# Designing a minibinder against an SRPBCC domain-containing protein

An arginine stands out in this site, offering a positive charge, hydrogen-bond donors and a long flank to pack against. It lies on a strand of the target, an SRPBCC domain-containing protein from Gammaproteobacteria, beside a hydrophobic surface rich in leucine and phenylalanine.

Target sequence: MKMFTHTVVSDTVEINAPIELVWEILVDIAQYPHWNPFTVKIEGNLKVGNALDLHVNMPKRGDRVQTEIVEKIDAPHCLSWGMTLGLSPLLSALREQKLESISINRCSYVTSDRFSGLLSPLVYFLFYDDVYGGFNRVAYALKNKAEIAWKNQNYGDQHMRDMNKNTLLTSQNGN

Starting binder, 64 residues: VRLSLAGLPPEEQLVQFLRFLFDDDDDDDDDDDDEDIERLARRVLRAAENGDDESVTRYAWDFL

Backbone model:
């Protein structure tokens, strides 16, 4: 519905990790129960057009399971899913999760949900606190997960390079 | 609370969505609430089919 549109937008969170590493965490939906405090589980296959069952923590309104359709997978920048009630006059909702590169080892994350249609003001009124709070919990959890993974990868890579350098020097000097 | 709309007729989609919207922690007597939700869904659907946007909004907010 064109007359009523309401959008919930998270804070923009800067993540000290490469955008590709953050993207791989974001699209690995099978791992969500281990790190995602808002979308605590996803059932389904992440492919445009597929239905996903999203298990969502809603502290004020109560936890819910909701089915949404994957709308966009634009690696490594945008993942979106949504739902439509009726043929568009009552409600459409579109969730977007967006990443933008700041530098080779830093990116930003923001997520939003846009409600459109005659029921948009009511949905926005009832769910704003849980959705806004949940989006920020996801944003900071993603930041934490990605930065830990990046630090672990750097430690592993440095250790592997040190081992390889020592091996190469031994081979060149050795027998 | 589970919201799954795929394959449902429009009235049932709306019933499930309205139940999703108005669910709370008070589960004392769900049968009466279900009938009220079903009546709301019928009123909203009929108003939407007639293009009566103001009644759609009024019915939903009044139920709140």
């Amino acid at each position: 519905m064109k007359m009523f549109t309401h959008t919930v937008v998270s804070d923009t969170v800067e993540i000290n990790a490469p955008i590709e590493l953050v993207w791989e965490i974001l699209v690995d939906i099978a791992q969500y129960p281990h790190w995602n405090p808002f979308t605590v589980k996803i059932e389904g296959n992440l492919k445009v057009g597929n239905a996903l069952d999203l298990h969502v923590n809603m502290p004020k309104r109560g936890d819910r399971v909701q089915t949404e359709i994957v709308e966009k997978i634009d690696a490594p920048h945008c993942l979106s899913w949504g739902m439509t009630l009726g043929l568009s006059p009552l409600l459409s909702a579109l969730r977007e999760q967006k990443l933008e590169s700041i530098s080779i080892n830093r990116c930003s994350y923001v997520t939003s949900d846009r409600f459109s249609g005659l029921l948009s003001p009511l949905v926005y009124f009832l769910f704003y606190d849980d959705v806004y709070g949940g989006f920020n919990r996801v944003a900071y959890a993603l930041k934490n997960k990605a930065e830990i993974a990046w630090k672990n990868q750097n430690y592993g890579d440095q250790h592997m390079r040190d081992m390889n350098k020592n091996t190469l020097l031994t081979s060149q000097n050795g027998n | 609370v589970r919201l799954s709309l795929a394959g449902l007729p429009p009235e049932e989609q709306l019933v499930q969505f309205l139940r999703f919207l108005f669910d709370d922690d008070d589960d004392d007597d769900d049968d009466d609430d279900d009938e009220d939700i079903e009546r709301l869904a019928r009123r909203v659907l009929r108003a939407a089919e007639n293009g009566d946007d103001e009644s759609v909004t009024r019915y939903a907010w009044d139920f709140l």

All structures and outcomes here come from computed predictions rather than measurements.

At the start, binder Val1 and Leu3 pair their backbones with the strand that carries this arginine, target Arg64. The binder's first helix sets Leu14, Phe17, Phe20, Leu21 and Phe22 against the hydrophobic surface. Its second helix touches target Leu90, and its third covers target Leu118, Pro121, Leu122 and Phe125. Each trial mutates the baseline, meaning the best design so far, and is compared with it.

## Trial 1: L21K/D53F/L64R

L21K/D53F/L64R — predicted call: far worse. In the baseline, binder Leu21 nestles against target Val123, Leu126 and Phe127, while binder Asp53 and Leu64 touch target Leu118 and Phe125, respectively. The variant cannot be placed reliably, so its contacts are unknown. Putting charges on hydrophobic surface is a plausible cause.

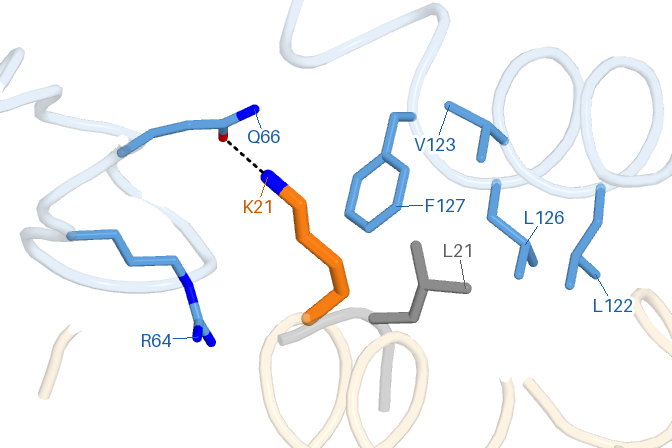
L21K, with the old side chain gray, the new one orange and target residues, including Val123, Leu126 and Phe127, blue. Here and below, any dashes link polar atoms that lie close in one sampled model; the text follows the consensus of the predictions, so the two can differ.

## Trial 2: R2M/L14E/F20V

R2M/L14E/F20V is predicted to make the binder far looser than the baseline. Methionine cannot keep the salt bridge from binder Arg2 to target Asp53. In the first helix, glutamate would bring charge to target Leu90, and valine offers less surface than Phe20 does to target Arg64 and Phe127. With no dependable model of the complex, all of these remain suspects.

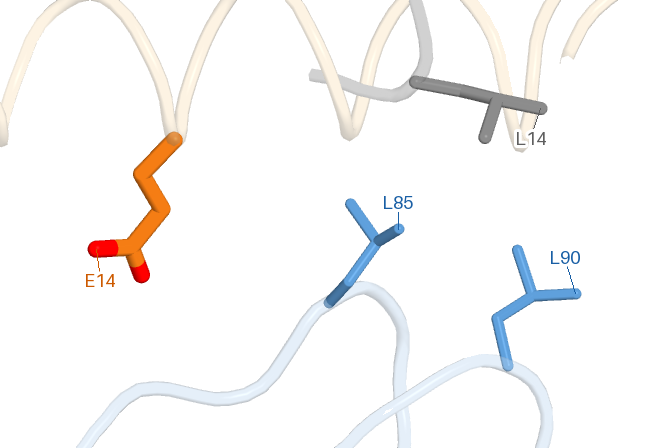
L14E, overlaid on the baseline pose, near target Leu85 and Leu90.

## Trial 3: L3N/L21H/L64M

With L3N/L21H/L64M, the modelled complex seems far more loosely bound, and its arrangement is uncertain. The replaced leucines lie against target Gln66, the patch around Val123, and Phe125, respectively. Methionine stays hydrophobic, so the polar asparagine and histidine look the likelier causes.

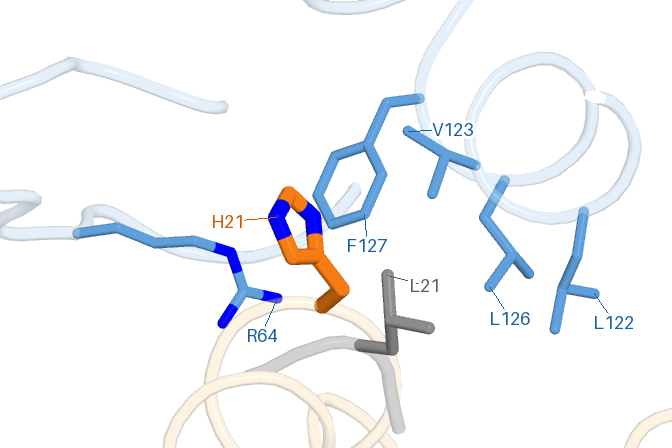
L21H, overlaid on the baseline pose, near target Val123, Leu126 and Phe127.

## Trial 4: L3N/F20I

L3N/F20I — predicted call: worse. Binder Asn3 keeps a hydrogen bond with target Thr67 but loses leucine's backbone pairing with Val65 and Thr67 and its packing against Gln66. Binder Ile20 still holds target Arg64 but no longer reaches Phe127.

New contacts elsewhere, from binder Leu21 to target Leu122 and from binder Asp53 to the backbone of target Lys2, do not compensate. The strand pairing, the aromatic contact or both appear to matter.

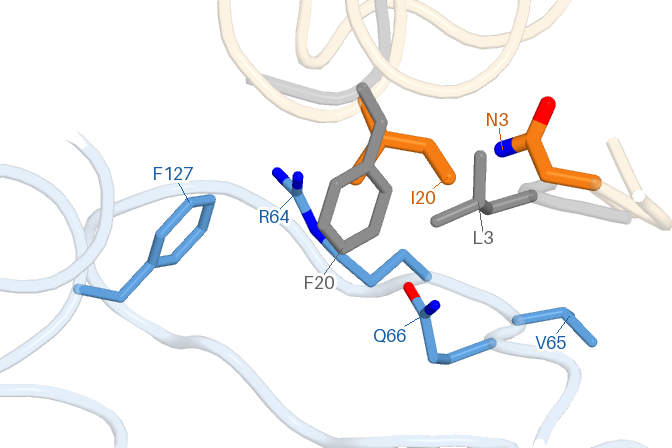
L3N/F20I beside target Arg64, Val65, Gln66 and Phe127.

## Trial 5: L3Q/S4K/L14G

L3Q/S4K/L14G is expected to make a far looser binder, and no trustworthy pose emerges. Binder Ser4 only grazes target Thr67, so it has little to lose, but Leu3 belongs to the strand pairing. Glycine at binder position 14 removes the side chain that meets target Leu90 and may also destabilize the first helix.

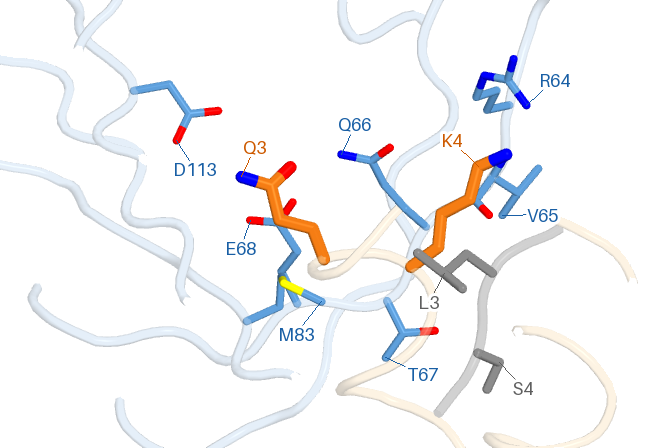
L3Q/S4K, overlaid on the baseline pose, along target Val65, Gln66 and Thr67.

## Trial 6: V1A/F17Y/L21F

With V1A/F17Y/L21F, the predicted complex seems much more loosely bound and has no settled geometry. Binder Val1 pairs with target Val65 through its backbone, which alanine could also do. Binder Phe17, however, sits among target Met83, Leu85, Leu91, Leu119 and Val123, whose side chains offer a hydroxyl no good partner. A larger ring at binder position 21 may add crowding.

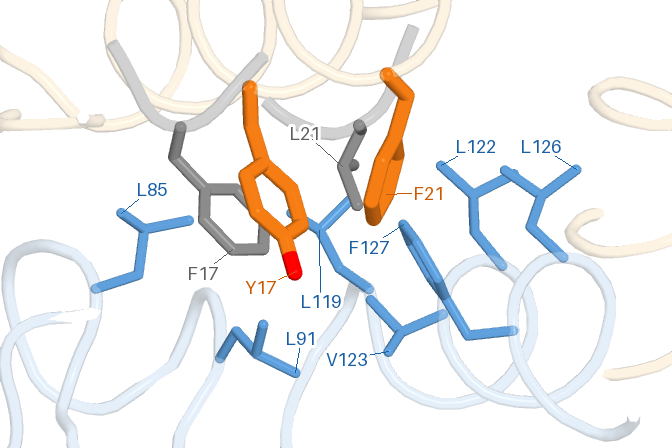
F17Y/L21F among target Leu85, Leu91, Leu119, Val123 and Phe127.

## Trial 7: F17L/D53P

F17L/D53P — predicted call: about the same. Binder Leu17 keeps target Leu85 and Leu91 while giving up Met83, Leu119 and Val123. In the third helix, Pro53 touches target Leu118 as the aspartate does. The ring at position 17 thus seems dispensable, although the mutations could offset each other. Neither is carried forward.

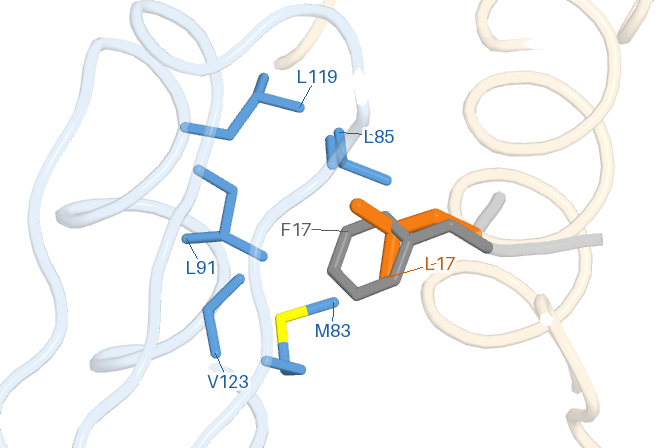
F17L among target Met83, Leu85, Leu91, Leu119 and Val123.

## Trial 8: R2E/L3H/F17Y

R2E/L3H/F17Y is predicted to loosen binding greatly. Glutamate would turn the salt bridge between binder Arg2 and target Asp53 into a repulsion, histidine replaces the strand-pairing Leu3, and tyrosine again brings a hydroxyl to the nonpolar pocket. These are inferences from the baseline, since the variant finds no clear position on the target.

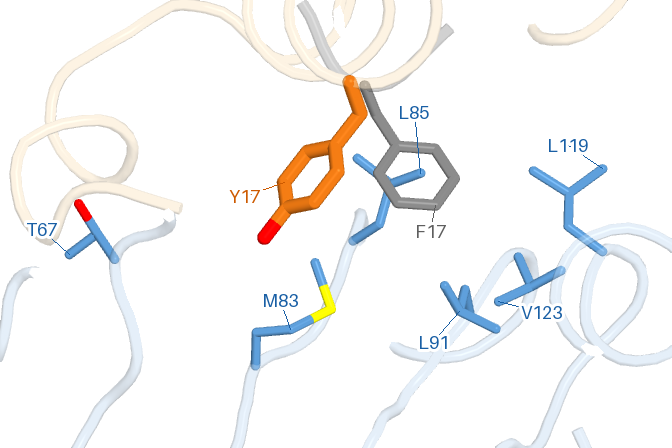
F17Y, overlaid on the baseline pose, near target Met83, Leu85 and Leu91.

## Trial 9: R2S/Q13W/D53V

With R2S/Q13W/D53V, the computed complex seems far more loosely bound, and its contacts cannot be assigned. Serine gives up the salt bridge of binder Arg2. Binder Gln13 only brushes target Leu85 and Gly86, where tryptophan may be too bulky. Valine at binder position 53 should suit target Leu118, so it is a less obvious culprit.

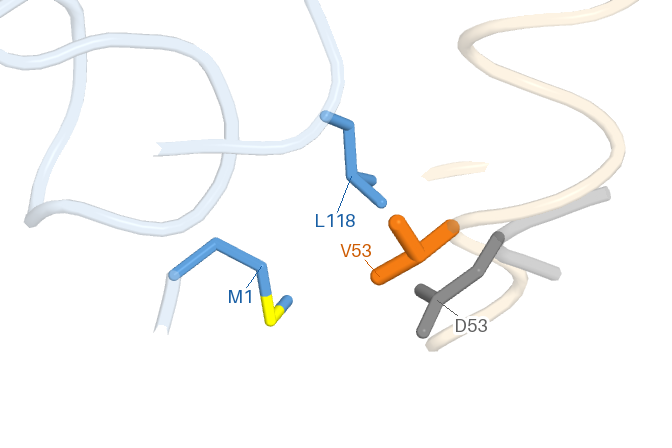
D53V, overlaid on the baseline pose, near target Met1 and Leu118.

## Trial 10: R2K/L21P

R2K/L21P — predicted call: far worse. Lysine preserves the charge facing target Asp53, so suspicion falls on proline. It could distort the first helix, disturbing both the hydrophobic packing of binder Leu21 and its backbone hydrogen bond to target Arg61. The modelled pose is too uncertain to confirm this.

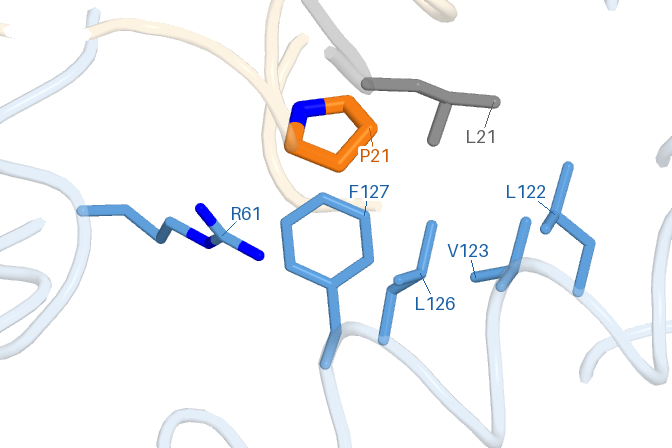
L21P beside target Arg61, Val123, Leu126 and Phe127.

## Trial 11: S4D/F20Y

S4D/F20Y is predicted to make the binder tighter than the baseline. Binder Tyr20 retains phenylalanine's contacts with target Arg64 and Phe127 and adds packing and a hydrogen bond with Gln66. Binder Asp4 rests more fully on target Thr67 than serine does. Elsewhere, binder Leu5, Leu21 and Asp53 pick up target Leu85, Leu122 and Met1, respectively.

Tyrosine plausibly suits this border between nonpolar and polar surface because both ring and hydroxyl can find partners, though its effect is not isolated. Both mutations enter the baseline.

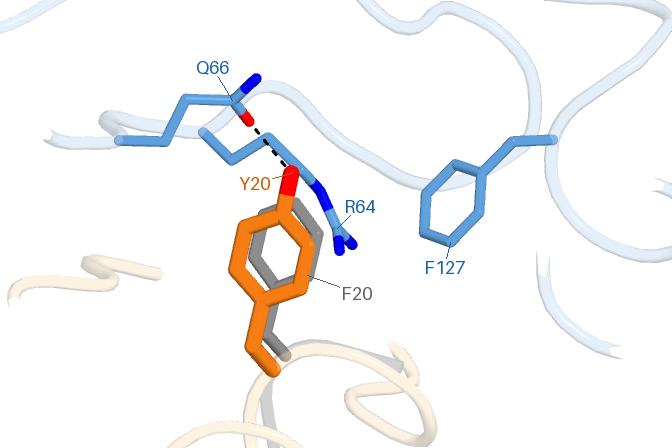
F20Y beside target Arg64, Gln66 and Phe127.

## Trial 12: L5I/L21F/D23E

With L5I/L21F/D23E, the modelled complex seems far more loosely bound. Binder Ile5 still meets target Leu85. Binder Phe21 keeps leucine's hydrophobic partners but loses the backbone hydrogen bond to target Arg61. In the following loop, the salt bridge from binder Asp23 to target Arg64 fades to a glancing contact with Glu23.

Binder Asp4, Phe17 and Leu64 also lose target Thr67, Val123 and Phe125, respectively, suggesting that the larger side chains shift the whole binder.

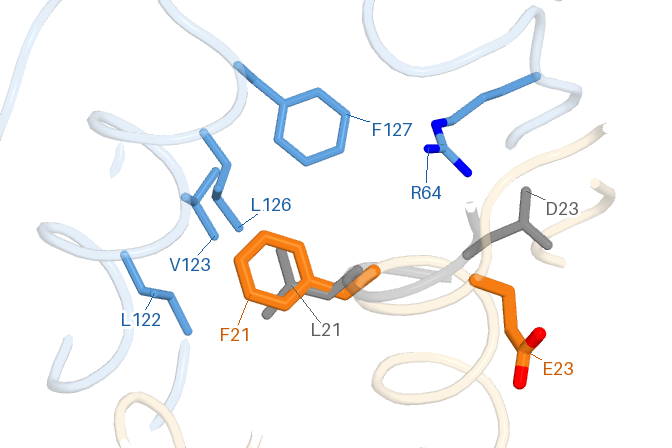
L21F/D23E beside target Arg64, Leu122, Val123, Leu126 and Phe127.

## Trial 13: L3M/L21V/F22L

L3M/L21V/F22L — predicted call: far worse, with no reliable placement. All the replacements are hydrophobic, so shape evidently counts too. Binder Val21 and Leu22 may underfill the space against the target helix around Leu122 and Val123, while flexible Met3 may support the strand pairing less well than leucine.

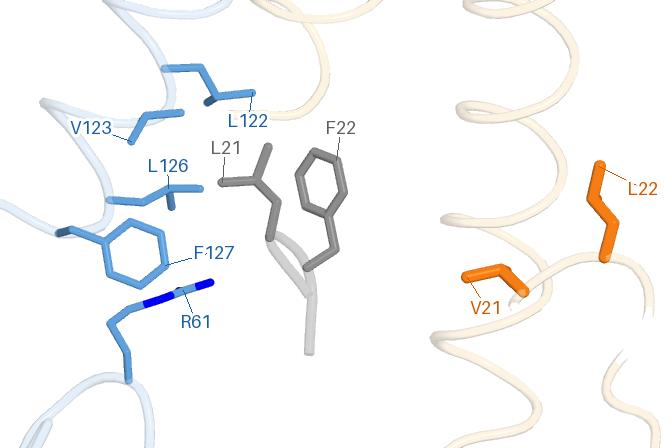
L21V/F22L, overlaid on the baseline pose, near target Leu122, Val123 and Leu126.

## Trial 14: L14P/L21Q/A48S

L14P/L21Q/A48S is expected to make the binder much looser, and its bound position is unresolved. Proline may bend the first helix where Leu14 meets target Leu90, and binder Gln21 would present an amide to the hydrophobic patch around target Val123. Binder Ala48, in the second helix, only skims target Met1 and Leu90, so serine there probably matters less.

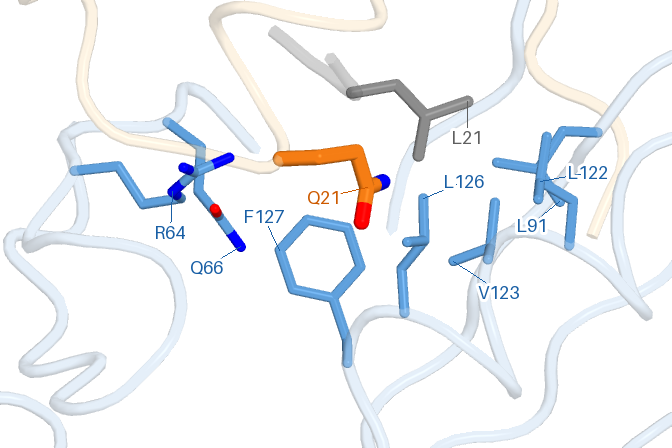
L21Q, overlaid on the baseline pose, near target Leu122, Val123, Leu126 and Phe127.

## Trial 15: A6R/F17L/A48H

With A6R/F17L/A48H, the predicted complex seems more tightly bound. Binder Ala6 has no steady partner, whereas Arg6 reaches from the loop to target Ala51 and Thr67. Binder His48 lies against target Leu87 and Leu90 and hydrogen-bonds to the backbone of Ser88. Binder Leu17 again keeps only target Leu85 and Leu91.

Meanwhile, binder Leu14 trades target Leu90 for Leu87, and binder Leu3 and Leu21 let go of target Gln66 and Leu122. Given trial 7, the new reach at positions 6 and 48 is a plausible but unproven source of the gain. All three mutations enter the baseline.

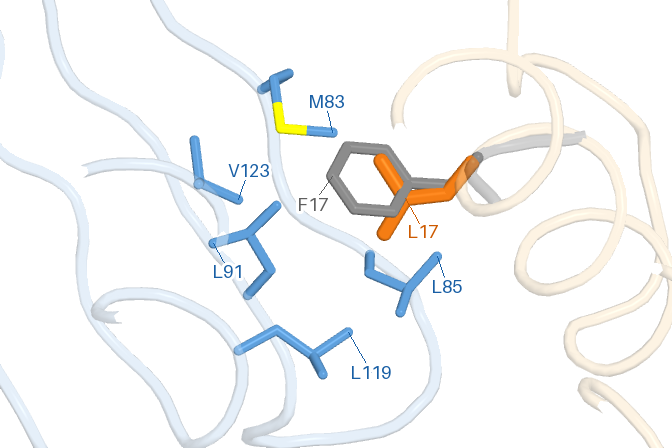
F17L with target Met83, Leu85, Leu91, Leu119 and Val123.

## Trial 16: Q13L/Y20N/T57R

Q13L/Y20N/T57R — predicted call: far worse. No convincing pose is found, so the reasoning rests on the baseline. Leucine cannot make the side-chain hydrogen bond from binder Gln13 to the backbone of target Gly86. Asparagine is probably too small to span target Arg64, Gln66 and Phe127 as Tyr20 does, and binder Arg57 would put charge near target Leu118.

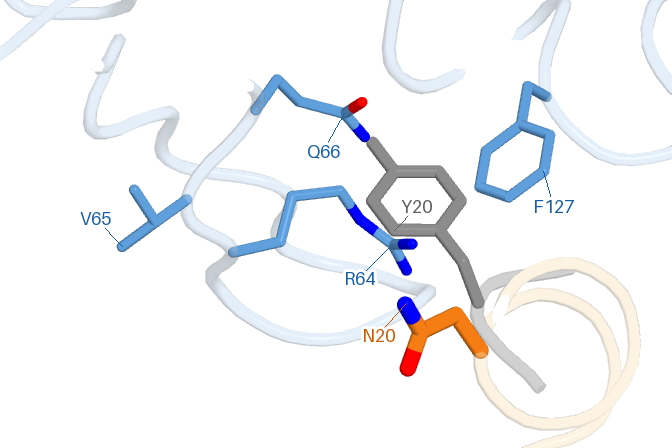
Y20N beside target Arg64, Val65, Gln66 and Phe127.

## Trial 17: P10L/L21I/T57I

P10L/L21I/T57I is predicted to make the binder tighter. In the third helix, Thr57 hardly reaches target Leu118, whereas Ile57 packs against both Leu118 and Phe4. In the first helix, Leu10 meets target Leu85 in place of proline's contact with Leu87. Binder Ile21 keeps target Val123 and the backbone hydrogen bond to Arg61 but loses Phe127.

Binder Leu3 regains target Gln66, binder Gln13 and Leu14 settle against target Leu85 and Leu90, and binder Leu14 and Leu45 release target Leu87. Better hydrophobic coverage may explain the gain, with L21I perhaps merely tolerated. All three mutations are kept.

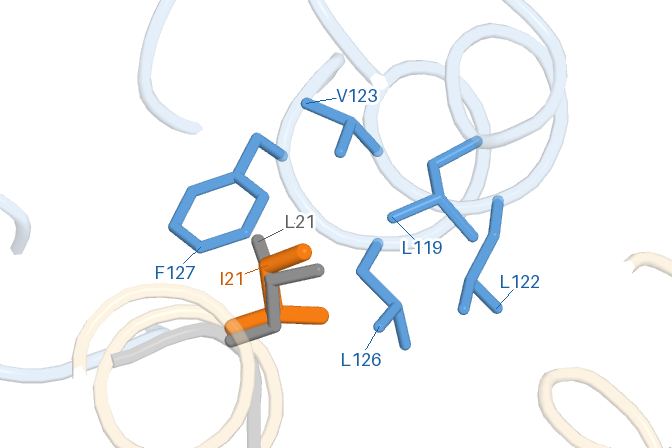
L21I beside target Leu119, Leu122, Val123, Leu126 and Phe127.

## The design with S4D/A6R/P10L/F17L/F20Y/L21I/A48H/T57I

The best design combines trials 11, 15 and 17. It is predicted to be far better than the start, with a confidently modelled interface.

Final sequence: VRLDLRGLPLEEQLVQLLRYIFDDDDDDDDDDDDEDIERLARRVLRAHENGDDESVIRYAWDFL

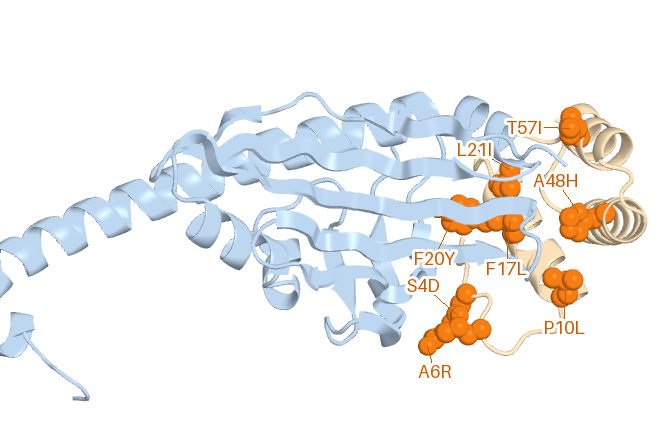
The final complex, with the target pale blue, the binder pale orange and side chains that differ from the start as orange spheres.

## What this target wants from a binder

The predictions favor backbone pairing of binder positions 1 and 3 with the target strand at Val65 and Thr67, with leucine at 3. Nearby, they favor an aromatic residue at binder position 20, especially tyrosine, spanning target Arg64, Gln66 and Phe127. Binder Asp23 and Asp24 supply salt bridges to target Arg64 and Arg61, respectively.

On the hydrophobic surface, the favored binder has leucines at 5, 10, 14 and 17 around target Leu85, leucine or isoleucine at 21 against target Val123, and Phe22, Ile57 and Trp61 along the target stretch from Leu118 to Phe125. At the edges, binder Arg6 and His48 reach partners that alanine largely misses.

The predictions disfavor variants that replace binder Arg2 or Leu3, remove the ring at 20, put tyrosine at 17, or bring charge or helix breakers to 14. Position 21 appears especially selective, since variants with polar or charged residues, proline, valine or phenylalanine there all fare badly. Because every trial combines mutations, each of these preferences is an inference to be tested one position at a time.